Mutations in a minibinder against a DUF2283 domain protein

The target is a DUF2283 domain-containing protein from Brevibacterium aurantiacum.

Target sequence: MCYSYSVVIYMNYDFEKFHYTTDSEHNITYINFSKAHAAADSVITLHSVKRDDPQINVDIFHDGRLAGIEILSFDKYLPKLVLQEMGSRSSGKLTLTLLSDYIIFDNSDTLEPVSQTTLRSSLNDLEARCLFSSQGVLVGIKFSEAVRF

Starting minibinder, which serves as the first parent sequence: MVIVKIIGPDFSRKQLLEISARAILERLGYDPEKYDVEMEDVKFLRDPDGNQLVIIKNYRIVEKEN

Folding the sequences together gives this model.
């Protein structure tokens, strides 16, 4: 049997845990991807392009590093396993899979992306695509190649 | 931990395990005719582009029988 395919292998990959906070009154979560003293650095925010799209905002430092992700109505969009890890806590650590240009929110093998929304800023050409399952669950976010983790 | 990304057609879980074992052996310089890979806590996912991923929490290299 011979199929055309490529393999990319990441040896010695360690899962990363990211600090999150929730605003339970407004049902918003913020996931912090900054590893350093990023509070002093300004960001450019990529916003949902369409009014009716899920409201997800991505903060990018001026040097292209991912700073954070804000998800409105997070209990509607985040996968069940992610929500279970968060529990009812207002802050904590969240385990996510980061690859070179995307974040995987669904750590199961059952959800395939079938639709997407686009996040953009008027201030730059950076872009992110939020990928959703047929059930409306956020499976992942893919970033422009200029975005770094 | 090891993550293996397959870019191509969809493969069965058995095929994905075989592809992953070969990829590990080749990366580490082991002869796949003489060695195999025992894997622990394997998960099968897809990335945002729909590519199949194999996530292997632990593995070890073993000699093939015969």
């Amino acid at each position: 049997m011979c199929y055309s395919y490529s393999v990319v292998i990441y040896m010695n990959y360690d899962f990363e845990k990211f600090h999150y906070t929730t605003d339970s009154e407004h049902n918003i979560t913020y996931i912090n991807f900054s590893k350093a003293h990023a509070a002093a650095d300004s960001v450019i925010t990529l916003h949902s392009v369409k009014r009716d799209d899920p409201q997800i905002n991505v903060d990018i430092f001026h040097d292209g590093r991912l700073a954070g992700i804000e998800i409105l109505s997070f209990d509607k969009y985040l996968p069940k396993l992610v929500l279970q890890e968060m529990g009812s806590r207002s802050s904590g650590k969240l385990t996510l899979t980061l690859l070179s240009d995307y974040i995987i929110f669904d750590n199961s093998d059952t959800l395939e992306p079938v639709s997407q929304t686009t996040l953009r800023s008027s201030l730059n050409d950076l872009e992110a695509r939020c990928l959703f399952s047929s059930q409306g669950v956020l499976v992942g976010i893919k970033f422009s190649e200029a975005v770094r983790f | 931990m090891v993550i293996v990304k397959i870019i191509g057609p969809d493969f069965s879980r058995k095929q994905l395990l075989e592809i992953s074992a070969r990829a590990i052996l080749e990366r580490l310089g082991y002869d796949p005719e003489k060695y195999d890979v025992e894997m622990e806590d394997v998960k099968f996912l897809r990335d945002p582009d729909g590519n199949q991923l194999v996530i292997i929490k632990n593995y070890r290299i073993v000699e093939k029988e015969n």

Both the complexes and the binding outcomes below are computed from models; nothing here has been measured.

What happens when one variant carries I7A + P9R? In the parent sequence, the best design so far, binder I7 lies on the first strand and shares a backbone-to-backbone hydrogen bond with the target's S6. Binder P9, in the loop that follows, has only slight contact with the target's S4 and Y5.

Prediction: the variant ranks about level with the parent sequence, which stays unchanged. A7 keeps the backbone bond to S6, and R9 now lies against the target's Y3 and Y5. Binder F11 lets go of Y3 at the same time, so the contacts may largely trade off.

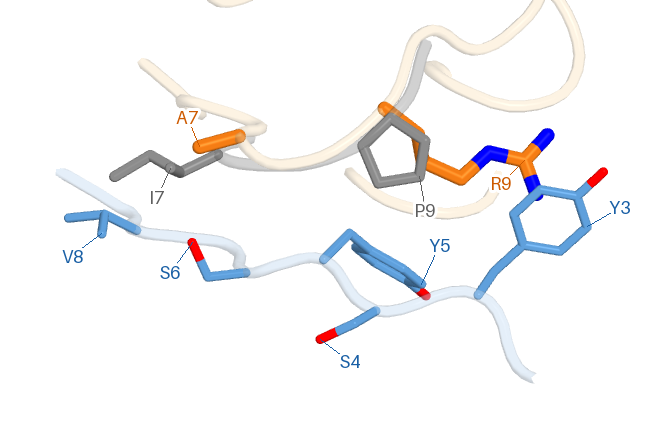
Close-up of I7A and P9R, with old side chains gray, new ones orange, and the target's Y3, S4, Y5, S6 and V8 blue. Throughout, dashed lines are the polar contacts of just the one model drawn; the text follows the consensus of the predictions, so the two can differ.

How does M1Q + I19W compare? Binder M1 opens the first strand, with backbone bonds to the target's N12 and Y13 and its side chain against Y13 and F15. Binder I19, on the first helix, rests against the target's Y5.

Prediction: this ranks worse, and the parent sequence is kept. The model places neither new residue reliably, so no new contacts can be read. Polar Q is probably a weaker match than M for the aromatic rings of Y13 and F15, though the two mutations cannot be separated.

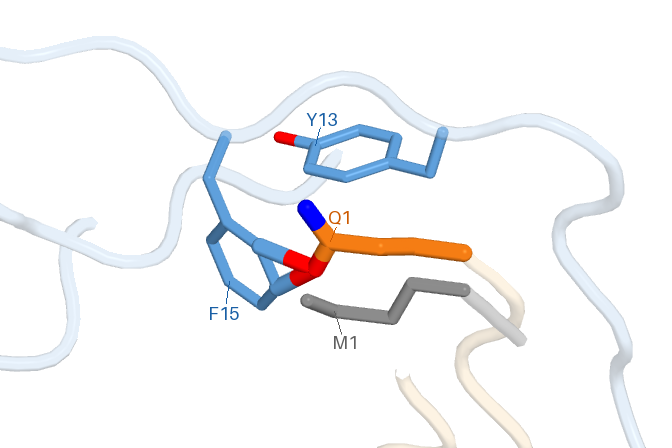
Close-up of M1Q beside the target's Y13 and F15.

What does K5V + I7E do? Binder K5 has a backbone bond to the target's V8 and lays its side chain against the same residue. Binder I7, two positions along the strand, has its backbone bond to the target's S6.

Prediction: a gain. The variant ranks better and becomes the parent sequence, now with V5 and E7. Both backbone bonds survive. Elsewhere, binder D47 forms a salt bridge with the target's K142, while binder R46 loses one with the target's E112. The contacts at positions 5 and 7 hardly change, so they do not explain the result.

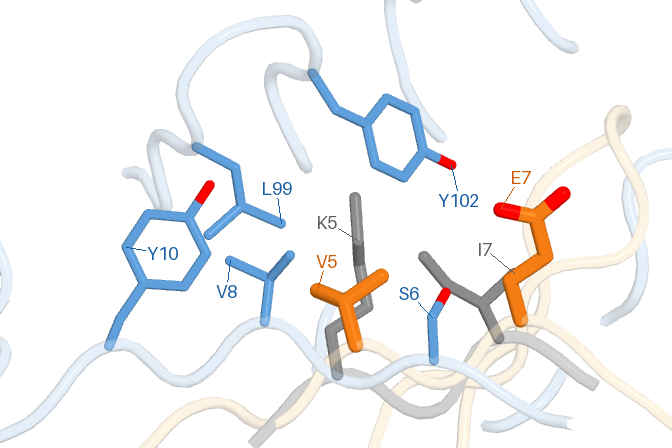
Close-up of K5V and I7E with the target's S6, V8, Y10, L99 and Y102.

Suppose the next variant is I3R + Y59K. Where do the old residues sit? Binder I3 is on the first strand, with a backbone bond to the target's Y10 and its side chain against Y10, Y13 and L99. Binder Y59, on the fourth strand, touches the target's M11.

Prediction: a large loss, so the parent sequence stands. The modelled pose is too uncertain to show what R3 and K59 touch. A likely reason is that both mutations put a positive charge where a hydrophobic or aromatic side chain had met largely hydrophobic neighbors.

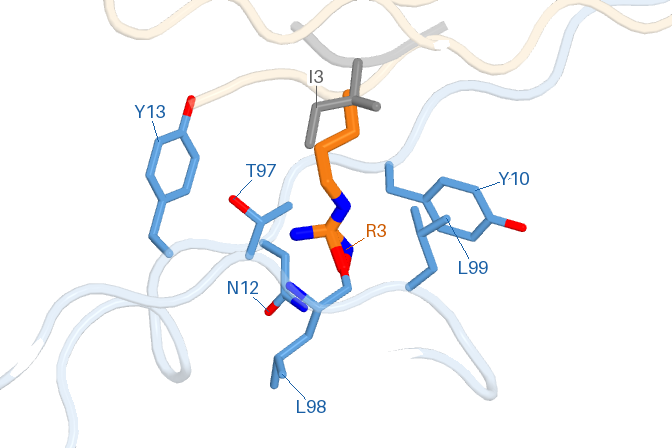
Close-up of I3R with the target's Y10, N12, Y13, T97, L98 and L99.

Can three conservative changes, V2L + E7D + D47N, be made together? Binder V2 lies against the target's I9 and M11. E7 holds the backbone bond to S6. Binder D47, on the third strand, sits against the target's Y102 and forms the salt bridge with K142.

Prediction: the variant ranks lower, and the parent sequence does not change. L2 still meets I9 and M11, and D7 keeps the S6 bond. N47 hydrogen-bonds to Y102 but has no salt bridge. N carries no charge to pair with K142, which may account for part of the loss.

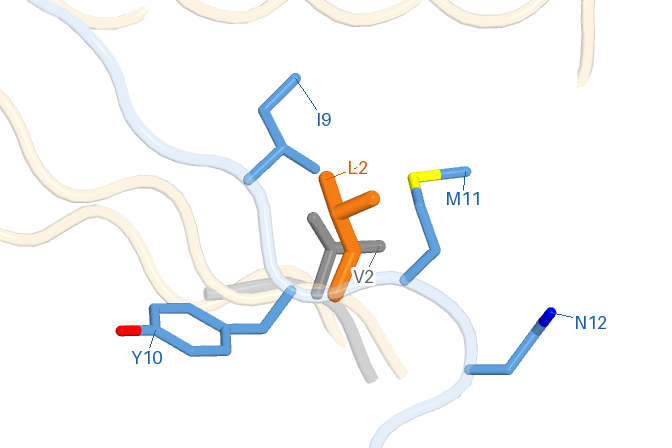
Close-up of V2L with the target's I9, Y10, M11 and N12.

What follows from I24M + L28E + P48K? Binder I24 and L28, both on the first helix, rest against the target's M11. Binder P48, in the loop after the third strand, touches the target's R129 and L131.

Prediction: this ranks far worse than the parent sequence, which is retained. None of the three new side chains has a dependable position in the model. Charged E28 is probably a poor partner for M11, but the other two mutations may matter as much.

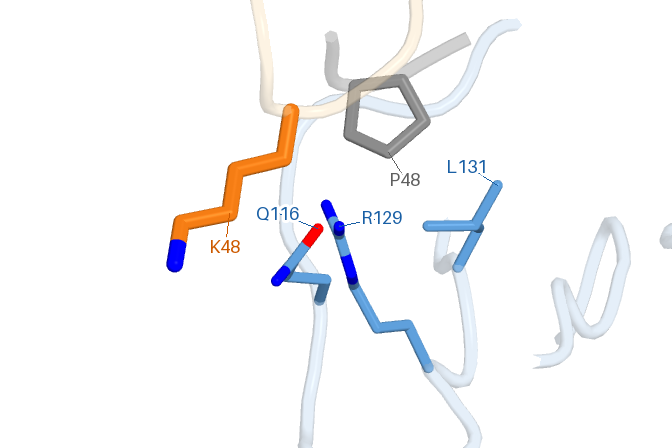
Close-up of P48K with the target's Q116, R129 and L131.

What if the variant is E7I + R27H? E7 contributes its backbone bond to the target's S6. Binder R27, on the first helix, uses its side chain to hydrogen-bond to the backbone of the target's I9, and also lies against M11.

Prediction: a loss, with the parent sequence carried on as before. The new contacts cannot be trusted in this model. H is shorter than R and may not reach the same neighbors, though E7I could equally be responsible.

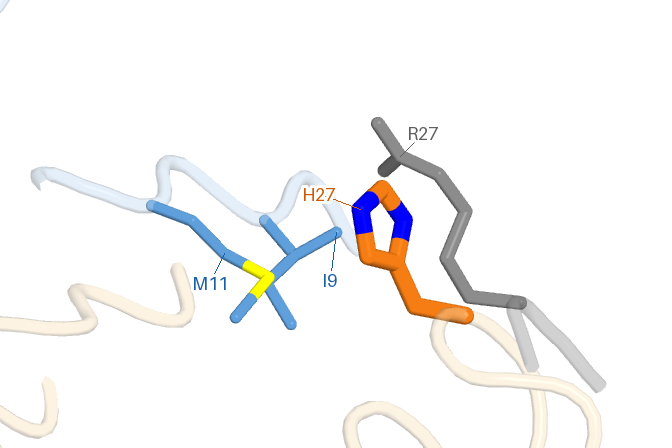
Close-up of R27H with the target's I9 and M11.

How does K43Y + D49G fare? Binder K43, on the third strand, lies along the target's N107 and S108. Binder D49, in the loop after that strand, makes salt bridges with the target's R129 and K142.

Prediction: the pair ranks worse, leaving the parent sequence in place. The model gives no settled arrangement for Y43 or G49. One plausible cause is that G has no side chain to offer the polar, charged surface around R129 and K142.

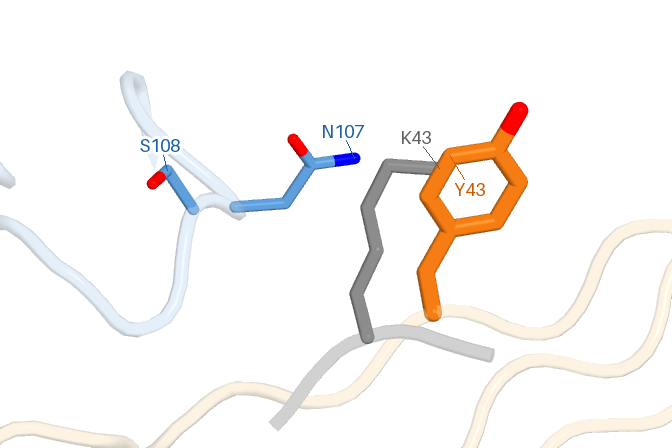
Close-up of K43Y with the target's N107 and S108.

Now take V4F + R27L + L45V. Binder V4 faces the target's I9 from the first strand. R27 hydrogen-bonds to the backbone of I9 and touches M11. Binder L45, on the third strand, meets the target's I104 and N107. What is the result?

Prediction: the variant ranks far lower, and the parent sequence stays. No reliable contacts are available for the three replacements. V is smaller than L and may cover less of the surface near I104, but F4 and L27 are just as open to blame.

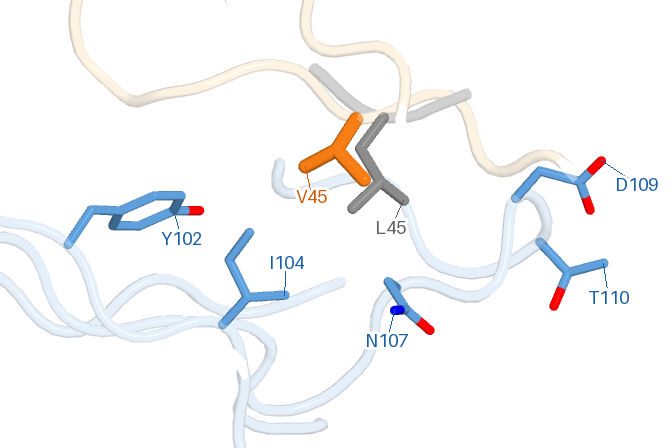
Close-up of L45V with the target's Y102, I104, N107, D109 and T110.

What does V4M + K43I + D47E change? V4 again faces the target's I9, and K43 lies along N107 and S108. D47 touches Y102 and holds its salt bridge with K142.

Prediction: a loss; the parent sequence is not replaced. M4 touches both V7 and I9, and E47 keeps Y102 and the salt bridge with K142. I43 keeps N107 but not S108. Most contacts are held or extended, so they do not explain the lower rank.

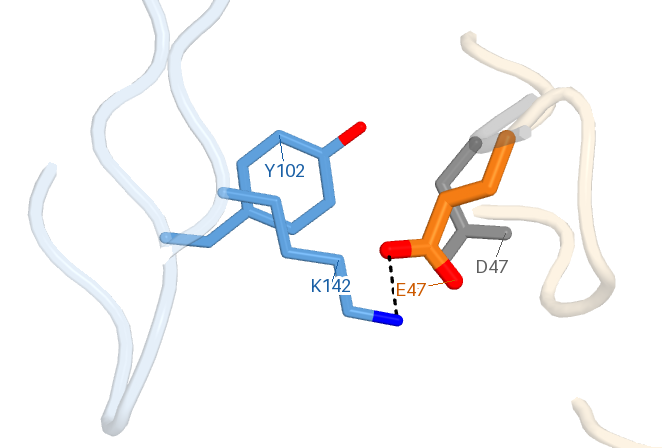
Close-up of D47E with the target's Y102 and K142.

Consider L45F + R46I + N51D. L45 meets the target's I104 and N107. Its neighbor R46 only grazes Y102 and P113, and binder N51, on the fourth strand, comes just within reach of K142. How does this variant rank?

Prediction: better, so F45, I46 and D51 join the parent sequence. F45 now touches the target's Y102, P113, L131 and V139, while I46 still only grazes P113. D51 hydrogen-bonds to Y102 and forms a salt bridge with K142, despite the like charge of nearby D101. The larger, aromatic F probably covers more hydrophobic surface than L did.

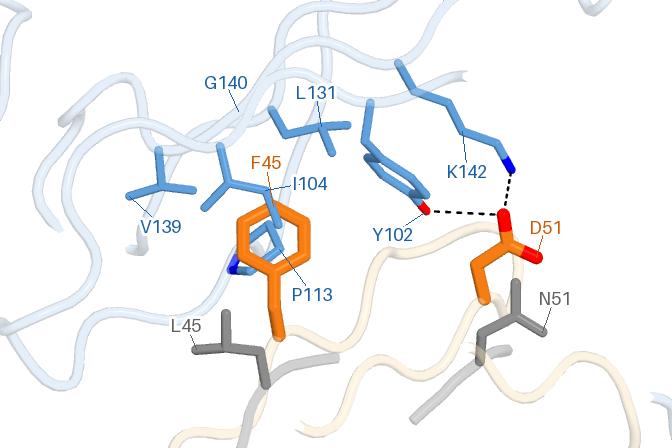
Close-up of L45F and N51D with the target's Y102, I104, P113, L131, V139, G140 and K142.

What is the effect of P9H + D49Y + K57L? P9 now rests against the target's Y3. D49 holds its salt bridges with R129 and K142. Binder K57, on the fourth strand, has no steady contact with the target.

Prediction: a large loss, and the parent sequence remains. The model does not settle where the new side chains go. Y is much bulkier than D and may fit poorly beside R129 and K142, although H9 and L57 cannot be excluded.

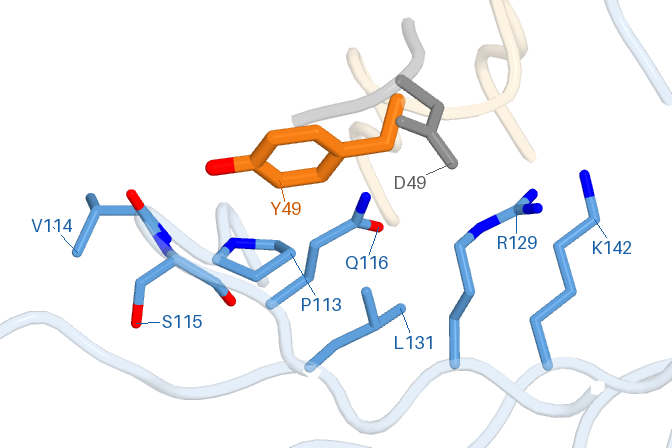
Close-up of D49Y with the target's P113, V114, S115, Q116, R129, L131 and K142.

And I6V + D49Q? Binder I6, on the first strand, has slight contact with the target's Y5, S6 and V7. D49 is still paired with R129 and K142.

Prediction: the variant ranks far better, and the parent sequence takes on V6 and Q49. V6 rests on Y5. Q49 hydrogen-bonds to the target's Q116, and its backbone bonds to R129. Binder D47 moves its salt bridge from K142 to R129, while D51 trades its own for a backbone hydrogen bond to Y102. Neutral Q49 may leave R129 free to pair with D47.

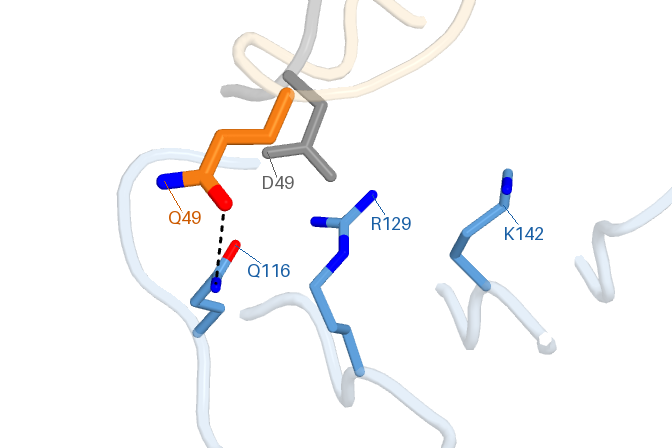
Close-up of D49Q with the target's Q116, R129 and K142.

What happens with V5K + Q49D, which restores the starting residue at both positions? V5 has its backbone bond to the target's V8 and touches Y10. Q49 bonds to Q116 and R129 as just described.

Prediction: this ranks far worse, so V5 and Q49 stay in the parent sequence. K5 keeps the V8 bond and adds a salt bridge with the target's D101. D49 pairs with R129 and K142 again, and D47 returns to K142 and loses its contact with Y102. Since K5 gains an oppositely charged partner, Q49D looks the likelier source of the loss, but this variant cannot prove it.

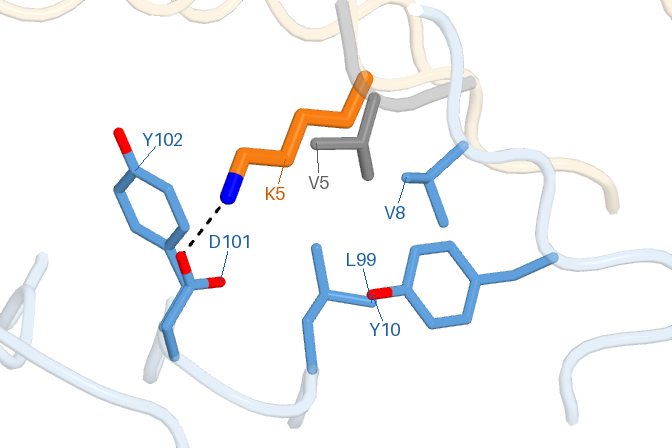
Close-up of V5K with the target's V8, Y10, L99, D101 and Y102.

How does V5K rank alongside P9G + N58D? V5 has the same contacts with V8 and Y10. P9 rests against the target's Y3, and binder N58, on the fourth strand, has no steady contact with the target.

Prediction: a gain, and K5, G9 and D58 enter the parent sequence. K5 keeps its V8 bond, lies against V8 and Y102, and forms a salt bridge with D101. G9 only grazes Y5, and D58 still makes no steady contact. Opposite charges at K5 and D101 probably help, though the shares of G9 and D58 are unknown.

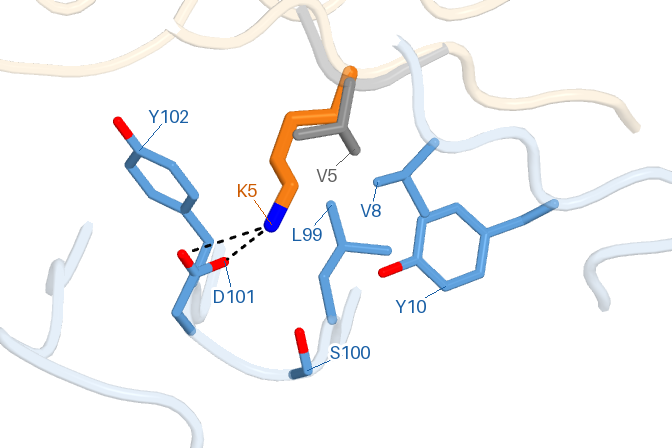
Close-up of V5K with the target's V8, Y10, L99, S100, D101 and Y102.

What becomes of I46A + P48Q + Y59D? I46 now has a backbone-to-backbone bond with the target's L111 and rests its side chain on E112. P48 also touches E112, and Y59 touches M11.

Prediction: the variant ranks far lower, and the parent sequence is unchanged. A46 merely grazes P113, Q48 has faint contact with V114, S115 and Q116, and D59 has no steady contact. Binder F44 also loses its backbone bond to L111. A is much smaller than I, which may weaken the hold on this edge, but the three mutations are not separated.

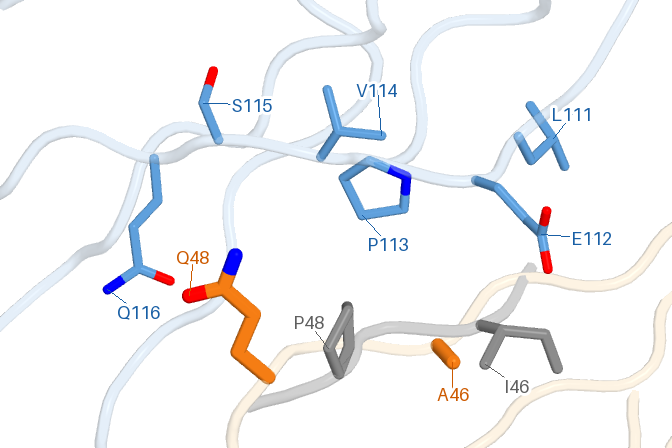
Close-up of P48Q and I46A with the target's L111, E112, P113, V114, S115 and Q116.

The best-ranked design overall is the variant with V5K + P9G + N58D, predicted to rank far better than the starting minibinder. It differs from the start by I6V, I7E, P9G, L45F, R46I, D49Q, N51D and N58D, and has its original K5 back.

Final sequence: MVIVKVEGGDFSRKQLLEISARAILERLGYDPEKYDVEMEDVKFFIDPQGDQLVIIKDYRIVEKEN

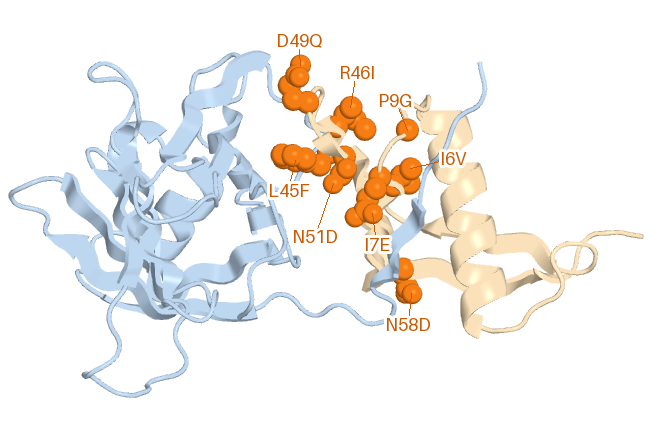
The whole final complex, with the target pale blue, the binder pale orange, and side chains that differ from the start as orange spheres.

What does this target want from a binder? Every variant here combines mutations, so each lesson is tentative. The predictions favor a first strand whose backbone pairs with the target's S6, V8, Y10 and Y13. Along it, they favor hydrophobic side chains at M1, V2, I3 and V4, facing I9, M11, Y13 and nearby residues. K5 suits D101, although V5 also appeared in better-ranked variants. E7 is favored over I or D, for reasons the contacts leave unclear.

On the helix, R27 and L28 meet M11, as Y59 does from the fourth strand. Replacing any of them coincided with a loss. On the third strand, a large hydrophobic F45 suits I104, L111, P113, L131 and V139, and I46 and P48 sit by E112. D47 is best left alone beside Y102 and R129, since both N and E came with losses. At position 49, Q is favored over D, G and Y.

The predictions advise against charge at positions 3, 28 and 59, and against smaller side chains at 45 and 46. Position 9 is harder to read: R left the rank level, G came with a gain, and H with a large loss. Whether any of these designs truly binds remains unknown.